# A minibinder on the strands of a phage tail fiber protein

The target is a phage tail fiber protein from Nocardiopsis, or possibly one domain of it, and the binder is an 89-residue minibinder.

Target sequence: MAFQTVALDRTLEGLVAGAVTASMHTTDGGTTGTGEVTGGTYARQPITWDPASGGQIDAAAQITFDIPGGHTVTHLGLWDASGTPVWQGSIKLSTPESYGAAGTYTVLLVRVTQSDITPA

Starting design: SRRRLRRLVEDPERLERLALALAPGASESVRRIYRRIAQVAAEAAREVDTLEELAERTIALARKYGSVNVDPADLDEALRYIRPAILSL

Predicted complex (target, then binder):
Amino acid sequence: MAFQTVALDRTLEGLVAGAVTASMHTTDGGTTGTGEVTGGTYARQPITWDPASGGQIDAAAQITFDIPGGHTVTHLGLWDASGTPVWQGSIKLSTPESYGAAGTYTVLLVRVTQSDITPA
Amino acid sequence: SRRRLRRLVEDPERLERLALALAPGASESVRRIYRRIAQVAAEAAREVDTLEELAERTIALARKYGSVNVDPADLDEALRYIRPAILSL
């Protein structure tokens, strides 16, 4: 039961075709994208992707969010926004950060990996 | 020099190529990090006057900025080579 990297890369390309908008969250977002940052000049940001390779896919550029005070950011969320936005999931940030006053959070690298799933 | 800093702003890929030349066995994971750090360096080049200041600012920004699903060891490896690459511009 081992998918080769060409198959993993194909799966990643399919995933990110619908992951075109990024968001910043104070929680893991659950099944619907809860805990999203709100207020101030915060807005979701577009995300584009480099080609998948080696079972991994990276966002094509860094992403900067405006974060109002009163938030601790912990996760990056992904959405399909071809119509009404549909939550795709979240990934934990390497460096969570708390905002007592408004500031910015820049994500240098967004990477998604695909591997086989081993049953628990 | 200011000329080298301007050249970097115009062609960030030059820094990526220098980092790869210093670490020819770098994994694809690490190689992709060089590209992002080169973009950060090109932005930082507008704020500094020397290549040594550029190296310090670039590394500081890369460590301050967040990332998602990047092995810290790969980031550390990339940063280890980016300083001499910057100083070679």
């Amino acid at each position: 039961m081992a998918f080769q990297t060409v198959a993993l890369d194909r799966t990643l390309e399919g995933l990110v075709a619908g992951a075109v908008t990024a968001s910043m969250h104070t929680t893991d977002g659950g099944t619907t994208g809860t805990g999203e940052v709100t207020g101030g000049t915060y807005a979701r940001q577009p995300i584009t992707w480099d080609p998948a390779s080696g079972g991994q896919i990276d966002a094509a550029a860094q992403i900067t969010f405006d974060i109002p005070g009163g938030h601790t950011v912990t996760h990056l969320g992904l959405w399909d926004a071809s119509g009404t936005p549909v939550w795709q999931g979240s990934i934990k940030l390497s460096t969570p950060e708390s905002y007592g006053a408004a500031g910015t959070y820049t994500v240098l690298l967004v990477r998604v990996t695909q591997s086989d799933i081993t049953p628990a | 020099s200011r000329r080298r800093l301007r050249r970097l702003v115009e062609d960030p890929e030059r820094l990526e190529r220098l980092a790869l030349a210093l670490a020819p066995g770098a994994s694809e994971s690490v190689r992709r990090i060089y590209r992002r750090i080169a973009q950060v360096a090109a932005e930082a080049a507008r704020e500094v006057d020397t290549l040594e200041e550029l190296a310090e600012r670039t590394i500081a920004l890369a460590r301050k900025y967040g990332s998602v699903n990047v092995d810290p060891a790969d980031l550390d490896e990339a940063l280890r080579y980016i300083r001499p690459a910057i100083l070679s511009l």

The starting design lays a short strand against the target. In it, Gly66 and Val68 make backbone hydrogen bonds along the target stretch from Thr106 to Arg111, while Ser67 bonds to target Ser94. Tyr65, Asn69 and Val70 flank this strand. The binder's third helix lies alongside, with Ser29 bonding to target Arg111, and Arg32, Arg35 and Arg36 forming salt bridges with target Asp58 or Asp50.

All structures here, and every rise, fall or tie in binding, are computed estimates rather than measurements.

## The binder strand and the loop after it

The first candidate is S67Y, and computed binding goes up. Tyrosine gives up serine's side-chain hydrogen bond to target Ser94 but keeps the backbone bonds, and its ring packs on target Leu108 and Leu109. Binder Val40 also meets target Leu108, and binder Val68 reaches target Leu93. Covering these leucines plausibly supplies the gain. This becomes the best design so far.

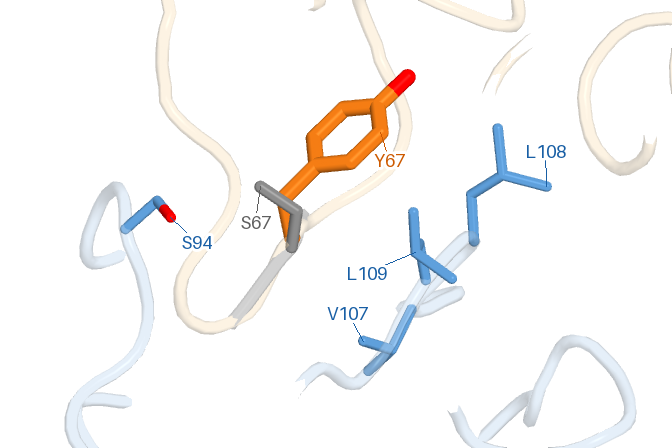
S67Y near target Ser94, Leu108 and Leu109, with the old side chain gray, the new one orange and target residues blue. Only one of the repeated predictions is pictured each time, with dashes for its possible hydrogen bonds; the text counts only contacts that most of the models share.

With N69Y, computed binding falls sharply. Asparagine packs on target Arg111 and hydrogen-bonds to its backbone, whereas tyrosine only grazes it. Binder Val68 also loses target Leu93. The ring seems a poor substitute for an amide that can reach the target's backbone.

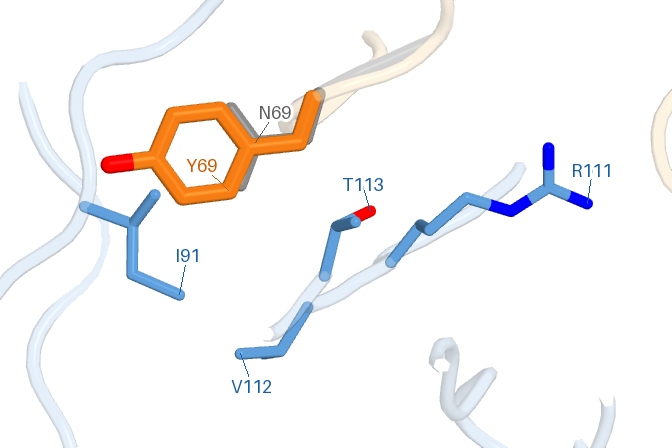
N69Y beside target Ile91, Arg111 and Thr113.

Y67W leaves computed binding about level. Tryptophan covers the same target leucines as tyrosine, though the backbone-to-backbone bond with target Ser94 is lost. The larger ring brings no evident advantage, so Tyr67 stays.

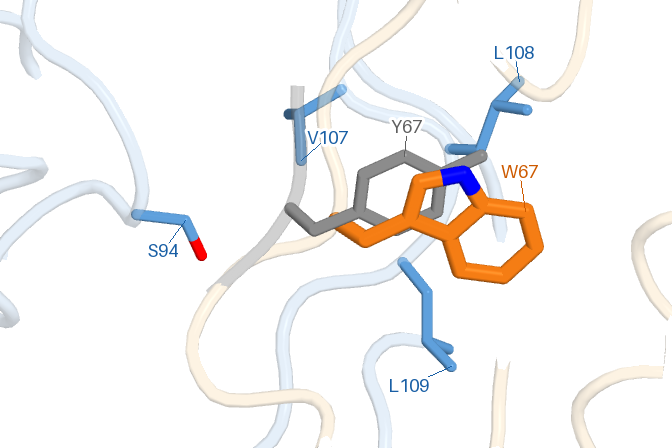
Y67W with target Ser94, Leu108 and Leu109.

Computed binding goes down with V70F. Both valine and phenylalanine pack on target Leu109, and binder Ile33 now does too. No lost contact explains the drop, though the ring may be too bulky for this loop position.

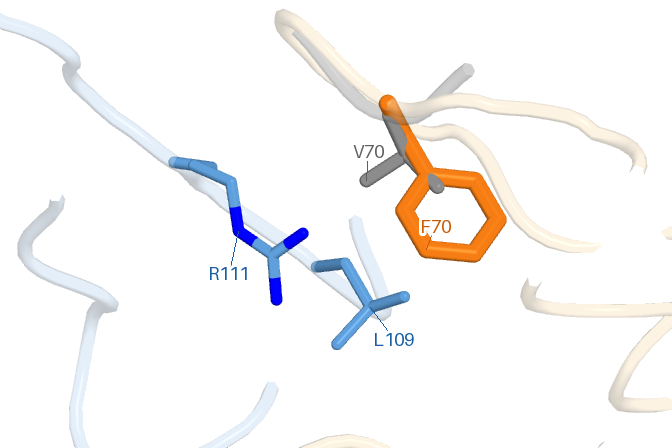
V70F next to target Leu109 and Arg111.

## The third helix and the strand region

E43Q makes little difference to computed binding. Glutamate and glutamine each just brush target Gln62, so the charge probably matters little here. A new hydrogen bond from binder Asn69 to target Thr113 brings no clear benefit, and the change is not kept.

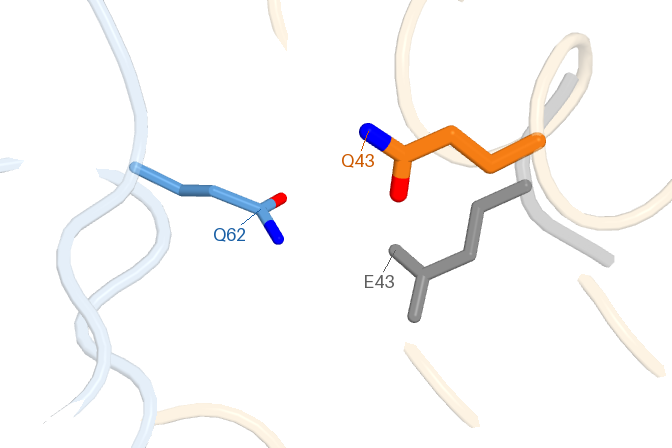
E43Q near target Gln62.

Y67M lowers computed binding. Methionine still packs on target Leu108 and Leu109, but the backbone-to-backbone bond with target Ser94 goes, as does binder Val68's contact with target Leu93. Tryptophan has the same losses without the penalty, so they cannot be the whole explanation. A flexible chain may fit less well than a rigid ring.

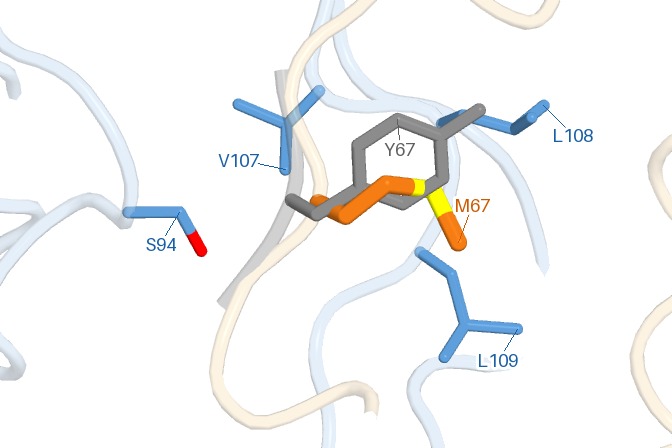
Y67M against target Ser94, Leu108 and Leu109.

For S29D, computed binding drops. Aspartate replaces serine's hydrogen bonds to target Arg111 with a salt bridge, and also bonds to target Gln56. Meanwhile, binder Arg32 loses its bond to that glutamine's backbone, and binder Tyr67 leaves target Leu109. The new charge pair apparently fails to repay the disturbance.

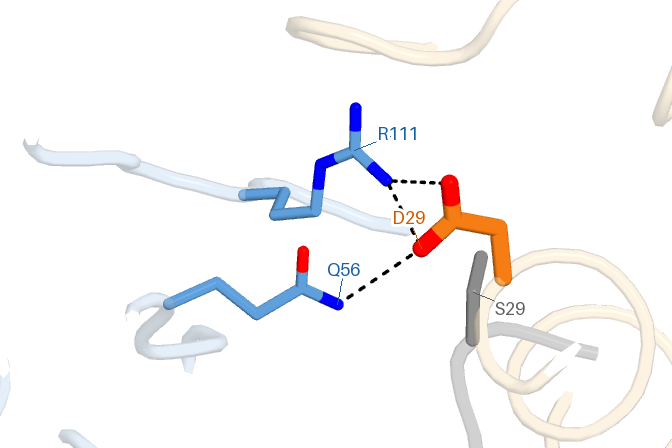
S29D with target Gln56 and Arg111.

V70A sends computed binding far down. Alanine hardly reaches target Leu109, on which valine packs, and no other contact changes. Taken with the phenylalanine result, this suggests a need for a medium-sized hydrophobic side chain.

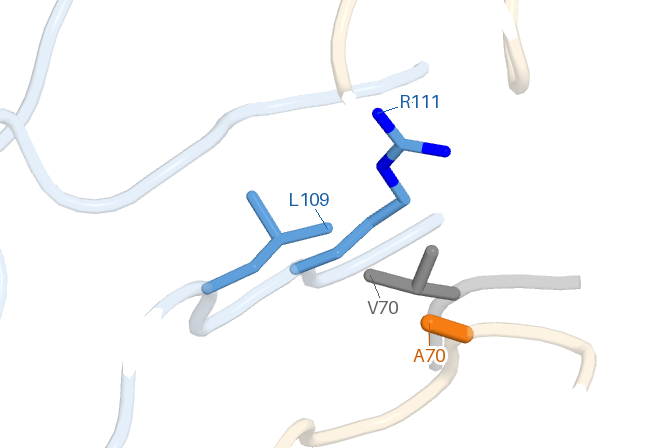
V70A beside target Leu109 and Arg111.

Computed binding holds roughly steady with N69Q. Glutamine still packs on target Arg111, adds target Ile91, and moves the hydrogen bond from the backbone of Arg111 to that of target Thr113. Either amide can find a backbone partner, which may be why both outperform tyrosine. Asn69 is retained.

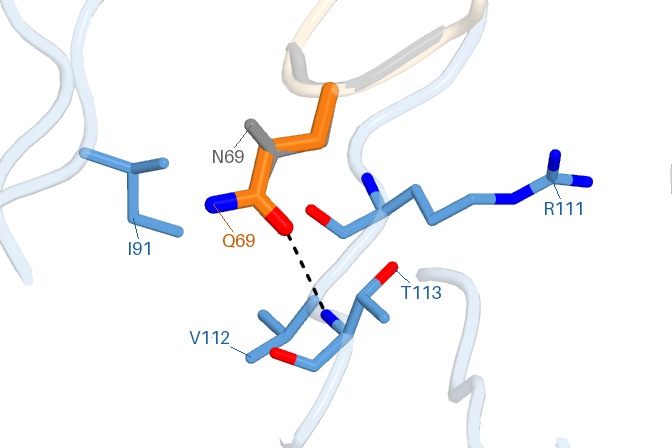
N69Q among target Ile91, Arg111 and Thr113.

V68T raises computed binding. Threonine keeps valine's packing on target Ile91 and its backbone pairing with target Leu109, but loses contact with target Leu93 and Val110. At target Arg111, a side-chain bond to the backbone replaces the backbone-to-backbone one. Threonine has valine's branched, strand-friendly shape, and its hydroxyl probably suits this polar spot. The best design so far now carries S67Y/V68T.

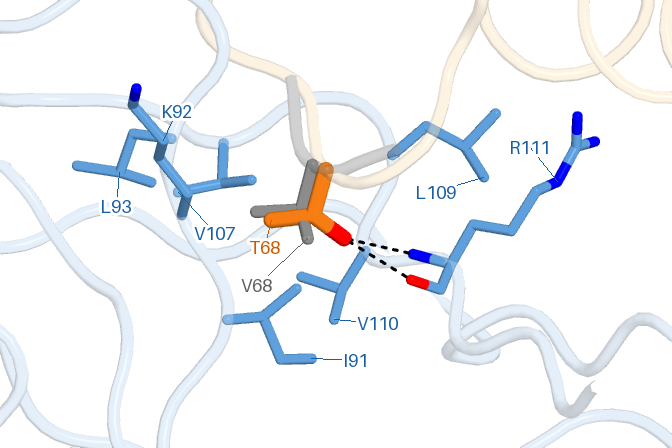
V68T with target Ile91, Leu93, Leu109, Val110 and Arg111.

Y65Q takes computed binding down. Glutamine touches target Thr106 and Leu108, as tyrosine does, and binder Arg36 gains a bond to the backbone of target Ala60. The contacts alone do not account for the loss, but a broad ring may cover the leucine better than a polar chain.

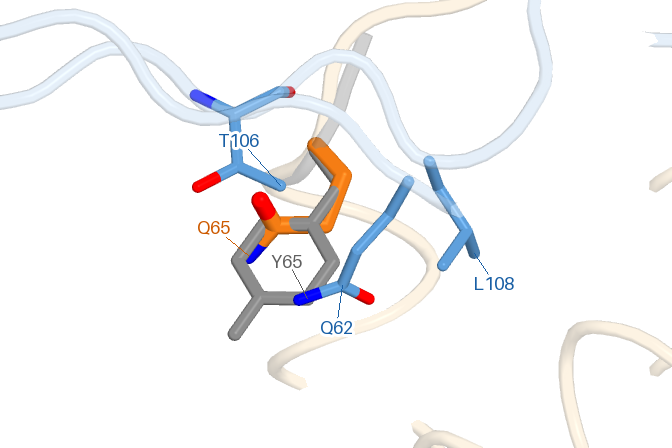
Y65Q near target Thr106 and Leu108.

## The charged patch and its surroundings

R32S has no clear effect on computed binding. Arginine bridges to target Asp58 and bonds to the backbone of target Ser53 and Gln56, but it also sits near the like-charged target Arg111. Serine instead hydrogen-bonds to Asp58 and Arg111, while binder Arg35 bridges to target Asp50. Gains and losses may cancel, and the change is set aside.

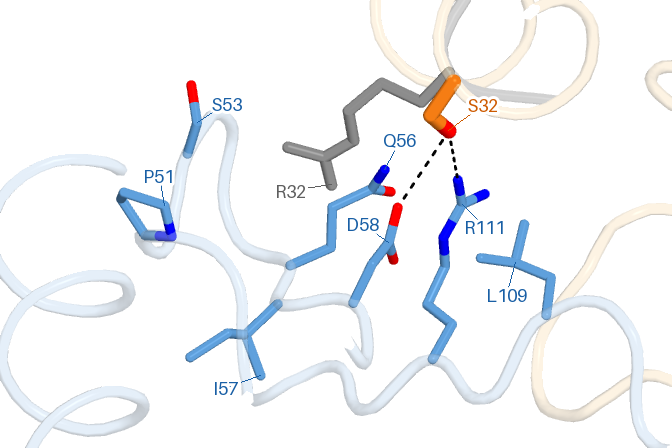
R32S among target Ser53, Gln56, Asp58 and Arg111.

With E43D, computed binding again stays about the same. Neither acid makes a lasting contact with the target, as expected of a peripheral position. Binder Thr68 picks up target Leu93 to no clear effect, and Glu43 remains.

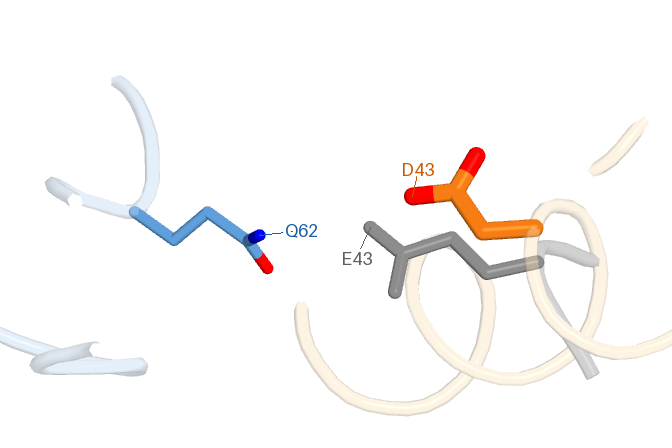
E43D near target Gln62.

S29L is roughly neutral for computed binding. Leucine packs on target Arg111 in place of serine's hydrogen bonds. Binder Glu28 bridges to that arginine but approaches target Asp58, and binder Arg32 trades its bonds to the target backbone for a bridge to target Asp50. Ser29 stays, although its side-chain bond appears replaceable.

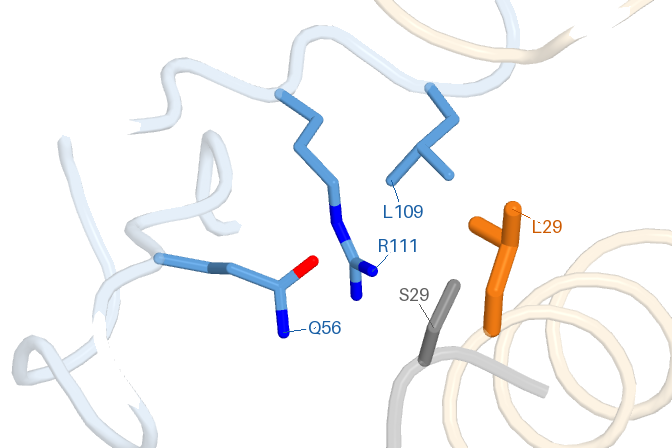
S29L with target Gln56, Leu109 and Arg111.

Y67T gives about the same computed binding as the best design so far. Threonine keeps the backbone bonds to target Ser94, adds a side-chain bond to it, and still packs on target Leu108, though not Leu109. A ring therefore seems optional when a side chain offers both a hydroxyl and some packing. Tyr67 is kept.

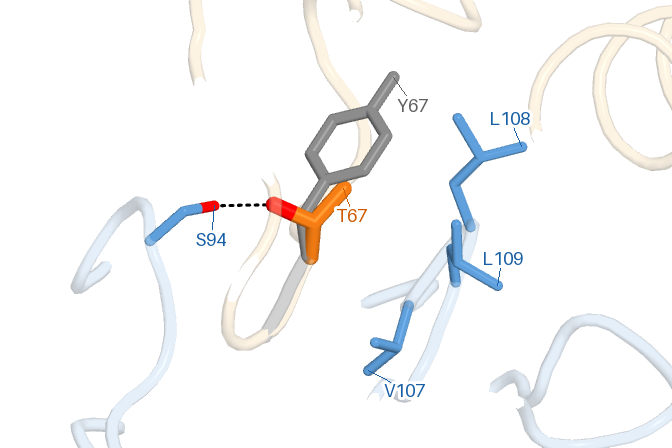
Y67T beside target Ser94, Leu108 and Leu109.

Computed binding goes up with R32E. Glutamate gives up arginine's salt bridge and hydrogen bonds, lies near the like-charged target Asp50 and Asp58, and packs on target Leu109, which binder Tyr67 no longer touches. Ending the repulsion with target Arg111 may help, but serine also ends it without a gain, so the contacts do not fully explain this result. The change joins the best design so far.

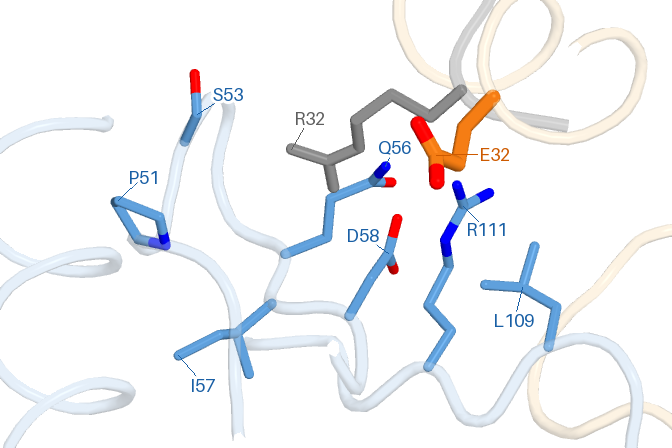
R32E among target Gln56, Asp58, Leu109 and Arg111.

## The start of the binder strand

G66N brings computed binding down. Asparagine keeps glycine's backbone pairing with target Thr106 and Leu108. It adds packing on target Leu93, Thr95, Tyr105 and Val107, along with hydrogen bonds to Tyr105 and the backbone of target Ser94 and Thr95. The extra contacts do not explain a loss, but a side chain here may crowd the site or strain a backbone shape that suits glycine.

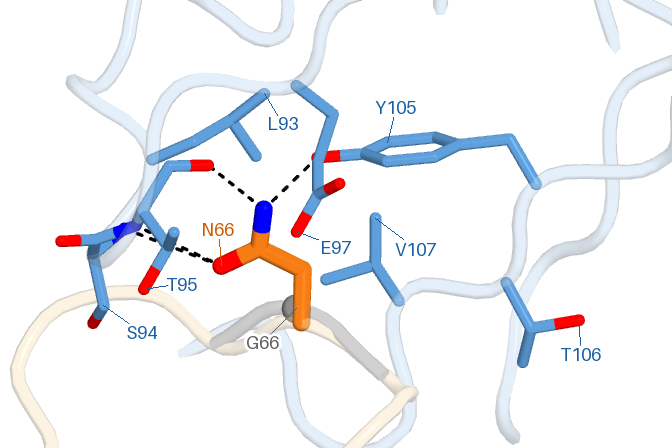
G66N with target Leu93, Ser94, Thr95, Tyr105 and Val107.

## What this target wants from a binder

The best design overall carries R32E/S67Y/V68T. Its computed binding is far above that of the starting design, and its interface is predicted with confidence.

Final design: SRRRLRRLVEDPERLERLALALAPGASESVREIYRRIAQVAAEAAREVDTLEELAERTIALARKYGYTNVDPADLDEALRYIRPAILSL

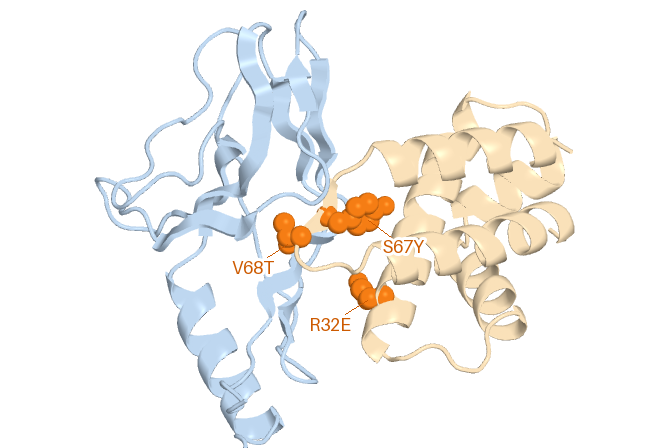
The whole final complex, with the target pale blue, the binder pale orange and the side chains that differ from the start as orange spheres.

The predictions favor an interface built on binder positions 65 to 70, with backbone bonds to target Ser94 and the stretch from Thr106 to Arg111. They prefer tyrosine to glutamine at 65 and glycine to asparagine at 66. Position 67 does well with tyrosine, tryptophan or threonine, all of which pack on target Leu108. Threonine at 68 and an amide at 69 supply hydrogen bonds to the target's backbone, and valine at 70 covers target Leu109.

On the binder's third helix, the predictions favor glutamate at 32, accept serine or leucine at 29, and show little preference at the peripheral position 43. They argue against aspartate at 29, methionine at 67 and, most strongly, tyrosine at 69 or alanine at 70, where phenylalanine also does worse than valine. An added salt bridge or a longer set of contacts is no guarantee of better computed binding against this target.